The antibody Fv described here covered a helical surface on a phasin protein from Rhodobacterales, a stretch that mixed aliphatic and aromatic side chains with exposed glutamates. All structures were predicted, and every binding outcome was computed from them rather than measured.

Target sequence: MSDLELFTKAMHGAAELVDRYGEEFLPAFIAMEEQVRIAQQQSTAMSRALATAKEMAAKSRRSKSYQR

Starting design: VH: QVQLPESGPRLVKPSETLSLTCSVSGESISNSYYVWTWIRQHPGKGLEWIGNILRNGKTYYSPSLKTRLTISIDTSKNQFYLRLNSATAADTAVYYCARKAIGSPDQPLNLGALDVWGQGTTVTVSS VL: DIVMTQSPLSLPVTPGEPASISCRSSQSLPEVAGFSLLDWYLQKPGQSPQLLIYLASRRLSGVPDRFSGSGSGTYFTLKISRVEAEDVGVYYCMQNIHRPYTFGQGTKVEIK

Predicted complex (target, then binder):
């Protein structure tokens, strides 16, 4: 189970705890929301890194061409 | 390093108020990941949950103690408190404060385990 | 109130041998993301309780891997694969989902 899948399930469970048992469990829901956000960021990190590298390479080619 | 020393009178007379302080050191009591807890341990018996308090002052009490019980928090002093009115011999116990962890960064799936405990203070209710 | 019942109440062990402690709840403990809100604590002689296991099966950081927890619903088990002298003390299970939160009566583990 991926971190995103795990923390999404945990977030839904924490929401049920808040509904059933009240505010004492609200910190759990807030914490699990943050973990989902972190996991979402990590799941796109490779794509974002590769896009950045492609942009940097393109920028370097434009610089060399301008200097010519 | 987090520590939760308990303090207060060790001897309480029957009918008087049992009053304890938990001083939180090494972290802020208003940290959003934690709920603050009182537990007691009767002589020759197991552990009993007394109540919890959130950083915003919301409390949850054991039904058996609720009518006599007040838990309060002072975030500016980094302390939370126990008051138990109309003490009887049945209230003689070792009293612990504890930290209830809910989704802390180092235990993100923890949903309320008591991960830090004070050293405990013995309170005797006796004439 | 959910009553937590531990067995055995006293557990003399020989060092190096396994130990097993059970904890039974009077009601099924609901699950969150497949986990039960069931803790195990050890109170060593003269000390405060310390957390070993949370969510029935997750070890707290720094707890040796000879400790393992399992179970769901109404029946939970703590196992120590090879008991060491430092493992003596009273073990408590605790459910922390339904208020009032409740502990088992304790299992005293001692070297025989």
């Amino acid at each position: 189970m991926s971190d995103l899948e795990l923390f999404t399930k945990a977030m839904h469970g924490a929401a049920e705890l808040v509904d059933r048992y009240g505010e004492e469990f609200l910190p759990a829901f807030i914490a699990m929301e943050e973990q989902v956000r972190i996991a979402q960021q990590q799941s796109t990190a490779m794509s974002r890194a590769l896009a950045t590298a492609k942009e940097m390479a393109a920028k370097s080619r434009r610089s060399k061409s301008y200097q010519r | 390093q987090v520590q939760l020393p308990e303090s207060g009178p060790r001897l309480v007379k029957p009918s008087e108020t049992l009053s304890l302080t938990c001083s939180v050191s090494g972290e802020s009591i208003s940290n959003s990941y934690y709920v603050w807890t009182w537990i007691r341990q009767h002589p020759g018996k197991g552990l009993e949950w007394i109540g919890n308090i959130l950083r915003n002052g919301k409390t949850y009490y054991s039904p058996s103690l609720k009518t006599r019980l007040t838990i309060s928090i002072d975030t500016s002093k980094n302390q939370f408190y126990l008051r138990l009115n109309s003490a009887t011999a049945a209230d003689t116990a070792v009293y612990y404060c504890a930290r209830k962890a809910i989704g802390s960064p180092d235990q993100p799936l923890n949903l309320g385990a008591l991960d830090v405990w004070g050293q405990g203070t013995t309170v005797t209710v006796s004439s | 109130d959910i009553v937590m019942t531990q067995s055995p109440l006293s557990l003399p062990v020989t060092p190096g041998e396994p130990a097993s402690i059970s904890c039974r709840s009077s009601q099924s403990l609901p699950e969150v993301a497949g986990f039960s809100l069931l803790d195990w604590y050890l109170q060593k002689p003269g000390q405060s309780p310390q957390l070993l296991i949370y969510l029935a099966s997750r070890r707290l950081s720094g707890v040796p891997d000879r400790f393992s927890g399992s179970g769901s619903g109404t029946y939970f088990t703590l196992k120590i694969s090879r008991v060491e002298a430092e493992d003596v003390g009273v073990y408590y299970c605790m459910q922390n989902i339904h208020r009032p939160y409740t502990f088992g009566q304790g299992t005293k583990v001692e070297i025989k």

Numbering runs sequentially along each chain shown, without an antibody numbering scheme.

## Light-chain p.Ile97Val

Predicted binding affinity following light-chain p.Ile97Val turned out higher than for the starting design. In CDR-L3, isoleucine had packed against target Leu17 and Tyr21, whereas valine, one carbon smaller, lay against Tyr21 and Phe25.

Elsewhere, light-chain Pro30 reached target Tyr21, and heavy-chain Lys58 and Ile102 met target Glu23 and Glu24, respectively. Heavy-chain Tyr60 lost its hydrogen bond to the target Glu23 backbone, and heavy-chain Leu109 left target Met32. These scattered shifts suggested that the smaller side chain let the Fv settle differently against the aromatic rings. This mutant became the best design so far.

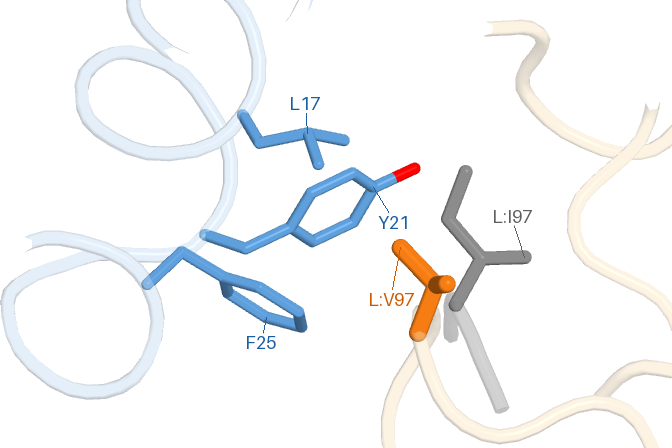
Light-chain p.Ile97Val, with the old side chain in gray, the new one in orange and target Leu17, Tyr21 and Phe25 in blue. The close-ups each come from a single predicted structure, whose polar contacts are dashed; the text counts only contacts that most of the models share.

## Heavy-chain p.Tyr33Ile

In terms of predicted binding, heavy-chain p.Tyr33Ile was a step backward from the best design so far. The CDR-H1 tyrosine had no consistent contact with the target, and isoleucine only grazed target Pro27 and Ala31. Heavy-chain Tyr60 regained its hydrogen bond to the target Glu23 backbone. These contacts did not explain the decline, although the aromatic ring may have helped support the surrounding loops. Tyrosine was retained.

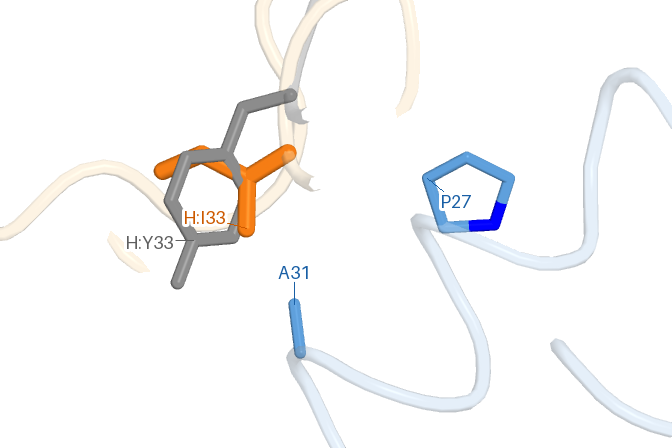
Heavy-chain p.Tyr33Ile with target Pro27 and Ala31.

## Heavy-chain p.Ile102Phe

For the heavy-chain p.Ile102Phe mutant, the interface was predicted to bind better than that of the best design so far. Isoleucine in CDR-H3 had rested on target Glu24, Pro27 and Ala28. Phenylalanine kept the latter two and exchanged Glu24 for Phe25, giving a nonpolar side chain an aromatic partner in place of a charged one.

Heavy-chain Tyr33 also came to rest on target Ile30 and Ala31, and heavy-chain Leu111 picked up target Met32. The broad ring probably suited this hydrophobic patch and helped its neighbours close onto it. The mutation was carried forward alongside light-chain p.Ile97Val.

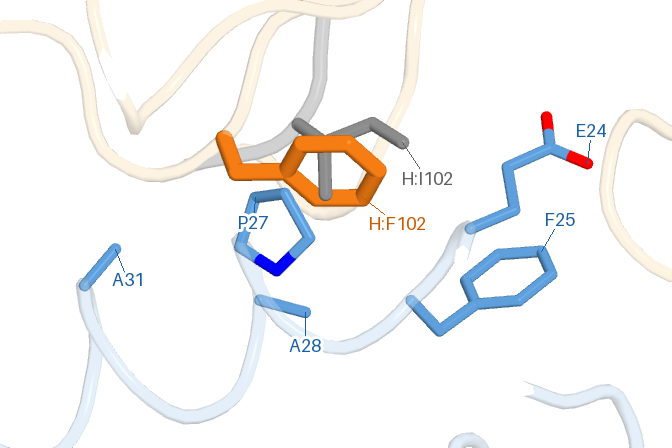
Heavy-chain p.Ile102Phe with target Glu24, Phe25, Pro27, Ala28 and Ala31.

## Heavy-chain p.Tyr60Asn

With heavy-chain p.Tyr60Asn in place, the modelled binder plausibly bound about as well as the best design so far. The CDR-H2 tyrosine had packed against target Glu24 and hydrogen-bonded to its backbone. Asparagine gave up the packing but still formed a hydrogen bond with that residue, so a small polar group seemed an adequate substitute for the ring. The mutation was not kept.

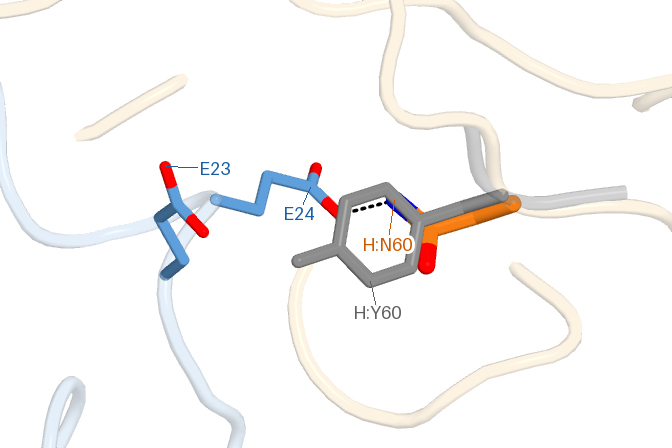
Heavy-chain p.Tyr60Asn with target Glu23 and Glu24.

## Light-chain p.Leu37Ile

With light-chain p.Leu37Ile, the binder was expected to hold the target about as firmly as the best design so far. Both isomers packed against target Leu17 from CDR-L1. Moving the branch point preserved size and hydrophobicity, which apparently mattered more here than exact shape. Leucine stayed.

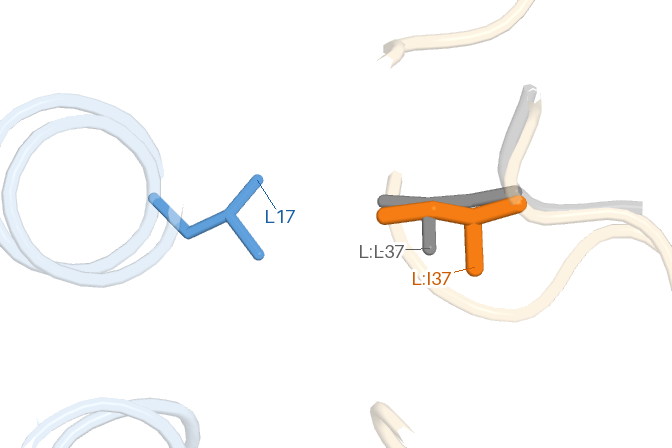
Light-chain p.Leu37Ile with target Leu17.

## Light-chain p.Phe35Leu

Computed affinity following light-chain p.Phe35Leu was essentially unchanged from the best design so far. The CDR-L1 phenylalanine had only brushed target Leu6, and the smaller leucine made no lasting contact. Nearby, light-chain Ala33 lost its packing against target Ala10. Both contacts lay toward the edge of the interface and probably contributed little. The mutation was dropped.

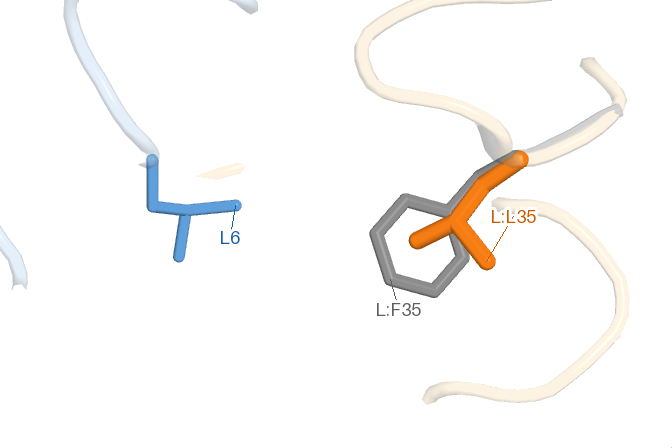
Light-chain p.Phe35Leu with target Leu6.

## Heavy-chain p.Lys58Arg

Heavy-chain p.Lys58Arg was neither a gain nor a loss in predicted binding relative to the best design so far. Lysine in CDR-H2 had made only glancing contact with target Glu23, while arginine formed a salt bridge with it. Exposed charge pairs often yield little because both partners must shed water and lose mobility, which may have been the case here. Lysine was retained.

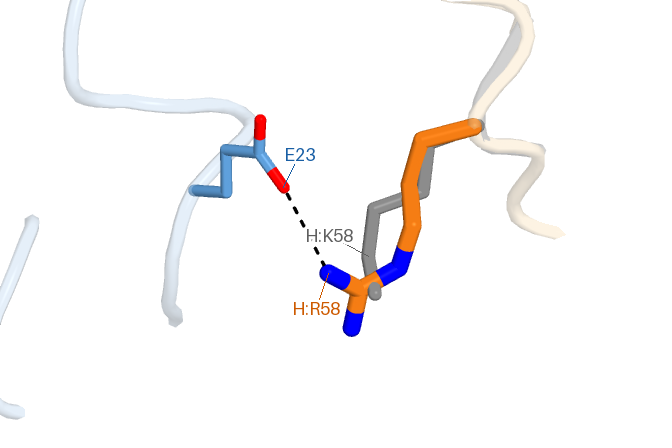
Heavy-chain p.Lys58Arg with target Glu23.

## Heavy-chain p.Leu109Phe

The interface of the heavy-chain p.Leu109Phe mutant was modelled to bind much like that of the best design so far. Leucine in CDR-H3 had packed against target Leu6 and Phe7, and phenylalanine extended this to Ala10 and Met32. The site had room for a ring, but leucine may already have covered the most useful nonpolar surface. The mutation was not adopted.

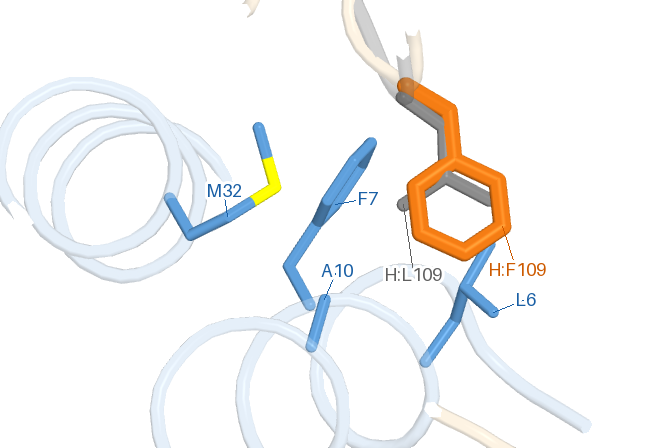
Heavy-chain p.Leu109Phe with target Leu6, Phe7, Ala10 and Met32.

## Light-chain p.Arg99Pro

With light-chain p.Arg99Pro in place, predicted binding stayed roughly level with the best design so far. The CDR-L3 arginine had formed a salt bridge with target Glu24 and a hydrogen bond to the target Tyr21 backbone. Proline lost both and packed against Tyr21 instead. Light-chain His98 gained a hydrogen bond to that tyrosine, while light-chain Pro30 drew away from it.

The new contacts may have offset the losses, and target Glu24 still had other partners, including heavy-chain Lys100. Arginine stayed in the design.

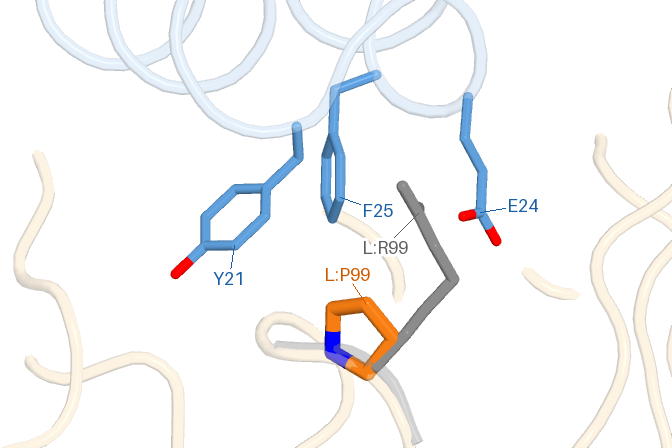
Light-chain p.Arg99Pro with target Tyr21, Glu24 and Phe25.

## Heavy-chain p.Lys58Asn

With heavy-chain p.Lys58Asn, the modelled binder held the target about as firmly as the best design so far. Asparagine replaced the marginal lysine contact with a hydrogen bond to target Glu23. Lysine, arginine and a neutral amide thus all fared alike, suggesting that neither positive charge nor a defined bond counted for much at this position. The mutation was set aside.

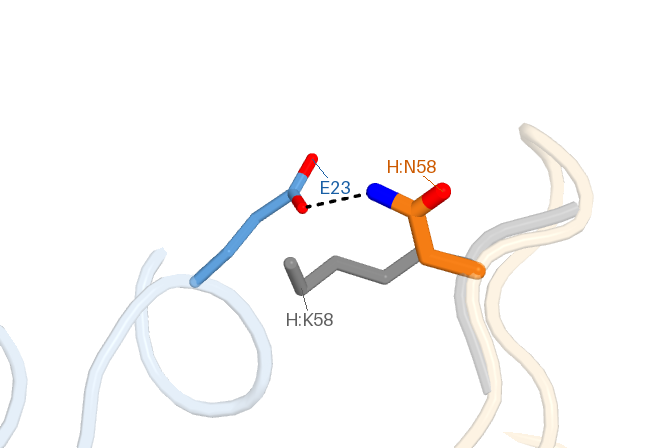
Heavy-chain p.Lys58Asn with target Glu23.

## Heavy-chain p.Ser32Gly

Predicted affinity following heavy-chain p.Ser32Gly turned out about the same as for the best design so far. Serine and glycine in CDR-H1 each just skimmed target Pro27. The hydroxyl had no hydrogen-bonding partner on the target, so there was presumably little to lose, and any added backbone flexibility seemed to be tolerated. Serine was kept.

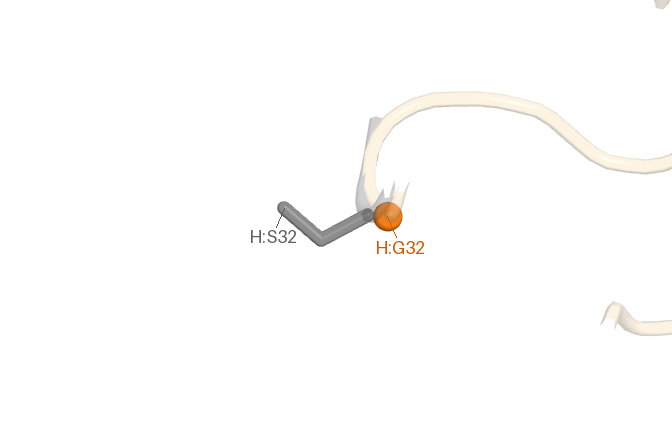
Heavy-chain p.Ser32Gly, with no target residue near enough to be drawn.

## Heavy-chain p.Leu109Met

In terms of computed binding, heavy-chain p.Leu109Met neither advanced on the best design so far nor fell behind it. Methionine preserved leucine's packing against target Leu6 and Phe7 and also reached Ala10. Branched, aromatic and flexible hydrophobic side chains had now performed similarly, consistent with a permissive site where extra reach added little. Leucine remained.

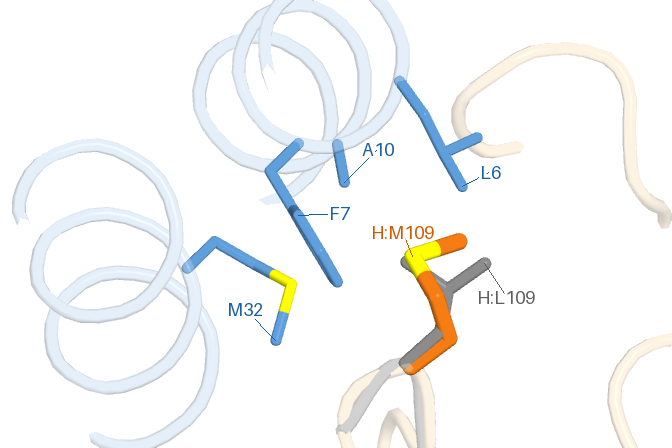
Heavy-chain p.Leu109Met with target Leu6, Phe7, Ala10 and Met32.

## Heavy-chain p.Ser32Leu

For the heavy-chain p.Ser32Leu mutant, the interface was expected to bind no differently from that of the best design so far. Where serine had grazed target Pro27, leucine packed against target Ile30. The pairing was chemically suitable, but it may have been too exposed to matter, in keeping with the neutral result for glycine. The mutation was not carried forward.

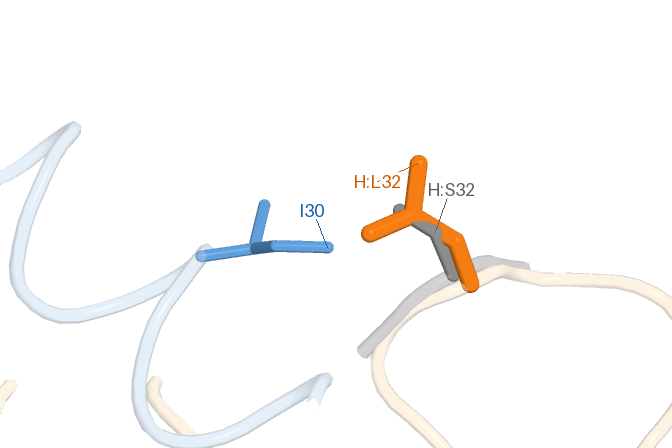
Heavy-chain p.Ser32Leu with target Ile30.

## Heavy-chain p.Pro108Ala

With heavy-chain p.Pro108Ala in place, the predicted complex plausibly held together as well as the best design so far. Alanine packed against target Phe7 and Gln35, just as the CDR-H3 proline had. A small nonpolar group appeared sufficient, and the loop did not seem to depend on the rigidity of the proline ring. Proline was left in place.

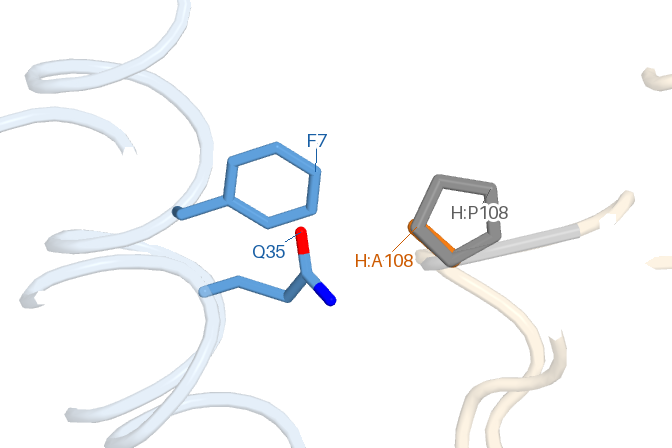
Heavy-chain p.Pro108Ala with target Phe7 and Gln35.

## Light-chain p.His98Tyr

With light-chain p.His98Tyr, the binder was predicted to hold the target about as firmly as the best design so far. Histidine and tyrosine in CDR-L3 both packed against target Tyr21, while heavy-chain Lys100 lost its contact with target Phe25 in the mutant. Either flat ring apparently served, with no net benefit from the larger one. Histidine was retained.

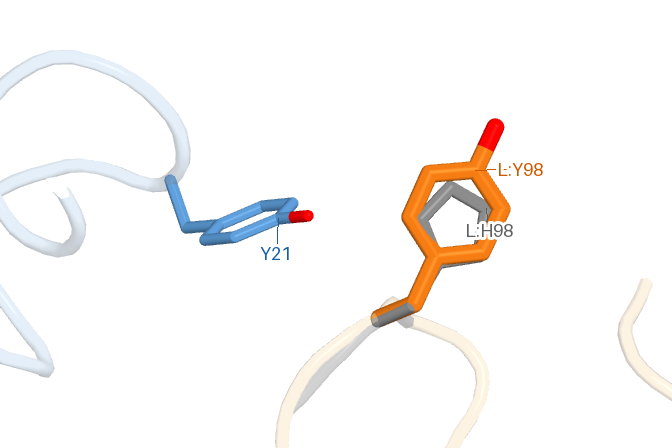
Light-chain p.His98Tyr with target Tyr21.

## Final design

The best design overall combined light-chain p.Ile97Val with heavy-chain p.Ile102Phe. Its predicted binding was far better than that of the starting design, and its interface was modelled with confidence.

Final sequence: VH: QVQLPESGPRLVKPSETLSLTCSVSGESISNSYYVWTWIRQHPGKGLEWIGNILRNGKTYYSPSLKTRLTISIDTSKNQFYLRLNSATAADTAVYYCARKAFGSPDQPLNLGALDVWGQGTTVTVSS VL: DIVMTQSPLSLPVTPGEPASISCRSSQSLPEVAGFSLLDWYLQKPGQSPQLLIYLASRRLSGVPDRFSGSGSGTYFTLKISRVEAEDVGVYYCMQNVHRPYTFGQGTKVEIK

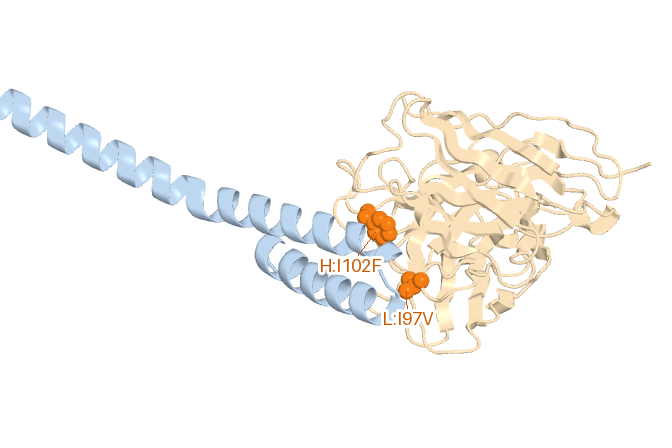
The whole final complex, with the target in pale blue, the binder in pale orange and the side chains that differ from the start as orange spheres.

## What the predictions favored

The predictions favored a close nonpolar fit around target Phe25, which both retained mutations brought into contact. This meant a compact valine at light-chain position 97, beside target Tyr21, and an aromatic phenylalanine at heavy-chain position 102, over target Pro27 and Ala28.

Target Glu24 was the polar centre of the modelled interface. It formed salt bridges with heavy-chain Lys100 and light-chain Arg99, and hydrogen bonds with heavy-chain Asn52 and Tyr60 and light-chain Tyr101. The arginine and the heavy-chain tyrosine could each be replaced without predicted cost, while the others were not tested.

The surrounding packing was more forgiving. Leucine or isoleucine served at light-chain position 37, histidine or tyrosine at light-chain 98, proline or alanine at heavy-chain 108, and leucine, methionine or phenylalanine at heavy-chain 109.

The substitution to avoid was isoleucine for heavy-chain Tyr33, whose ring ended up against target Ile30 and Ala31. The predictions also gave no reason to pursue extra polar bonds to target Glu23 from heavy-chain position 58, or extra hydrophobic bulk at heavy-chain positions 32 and 109.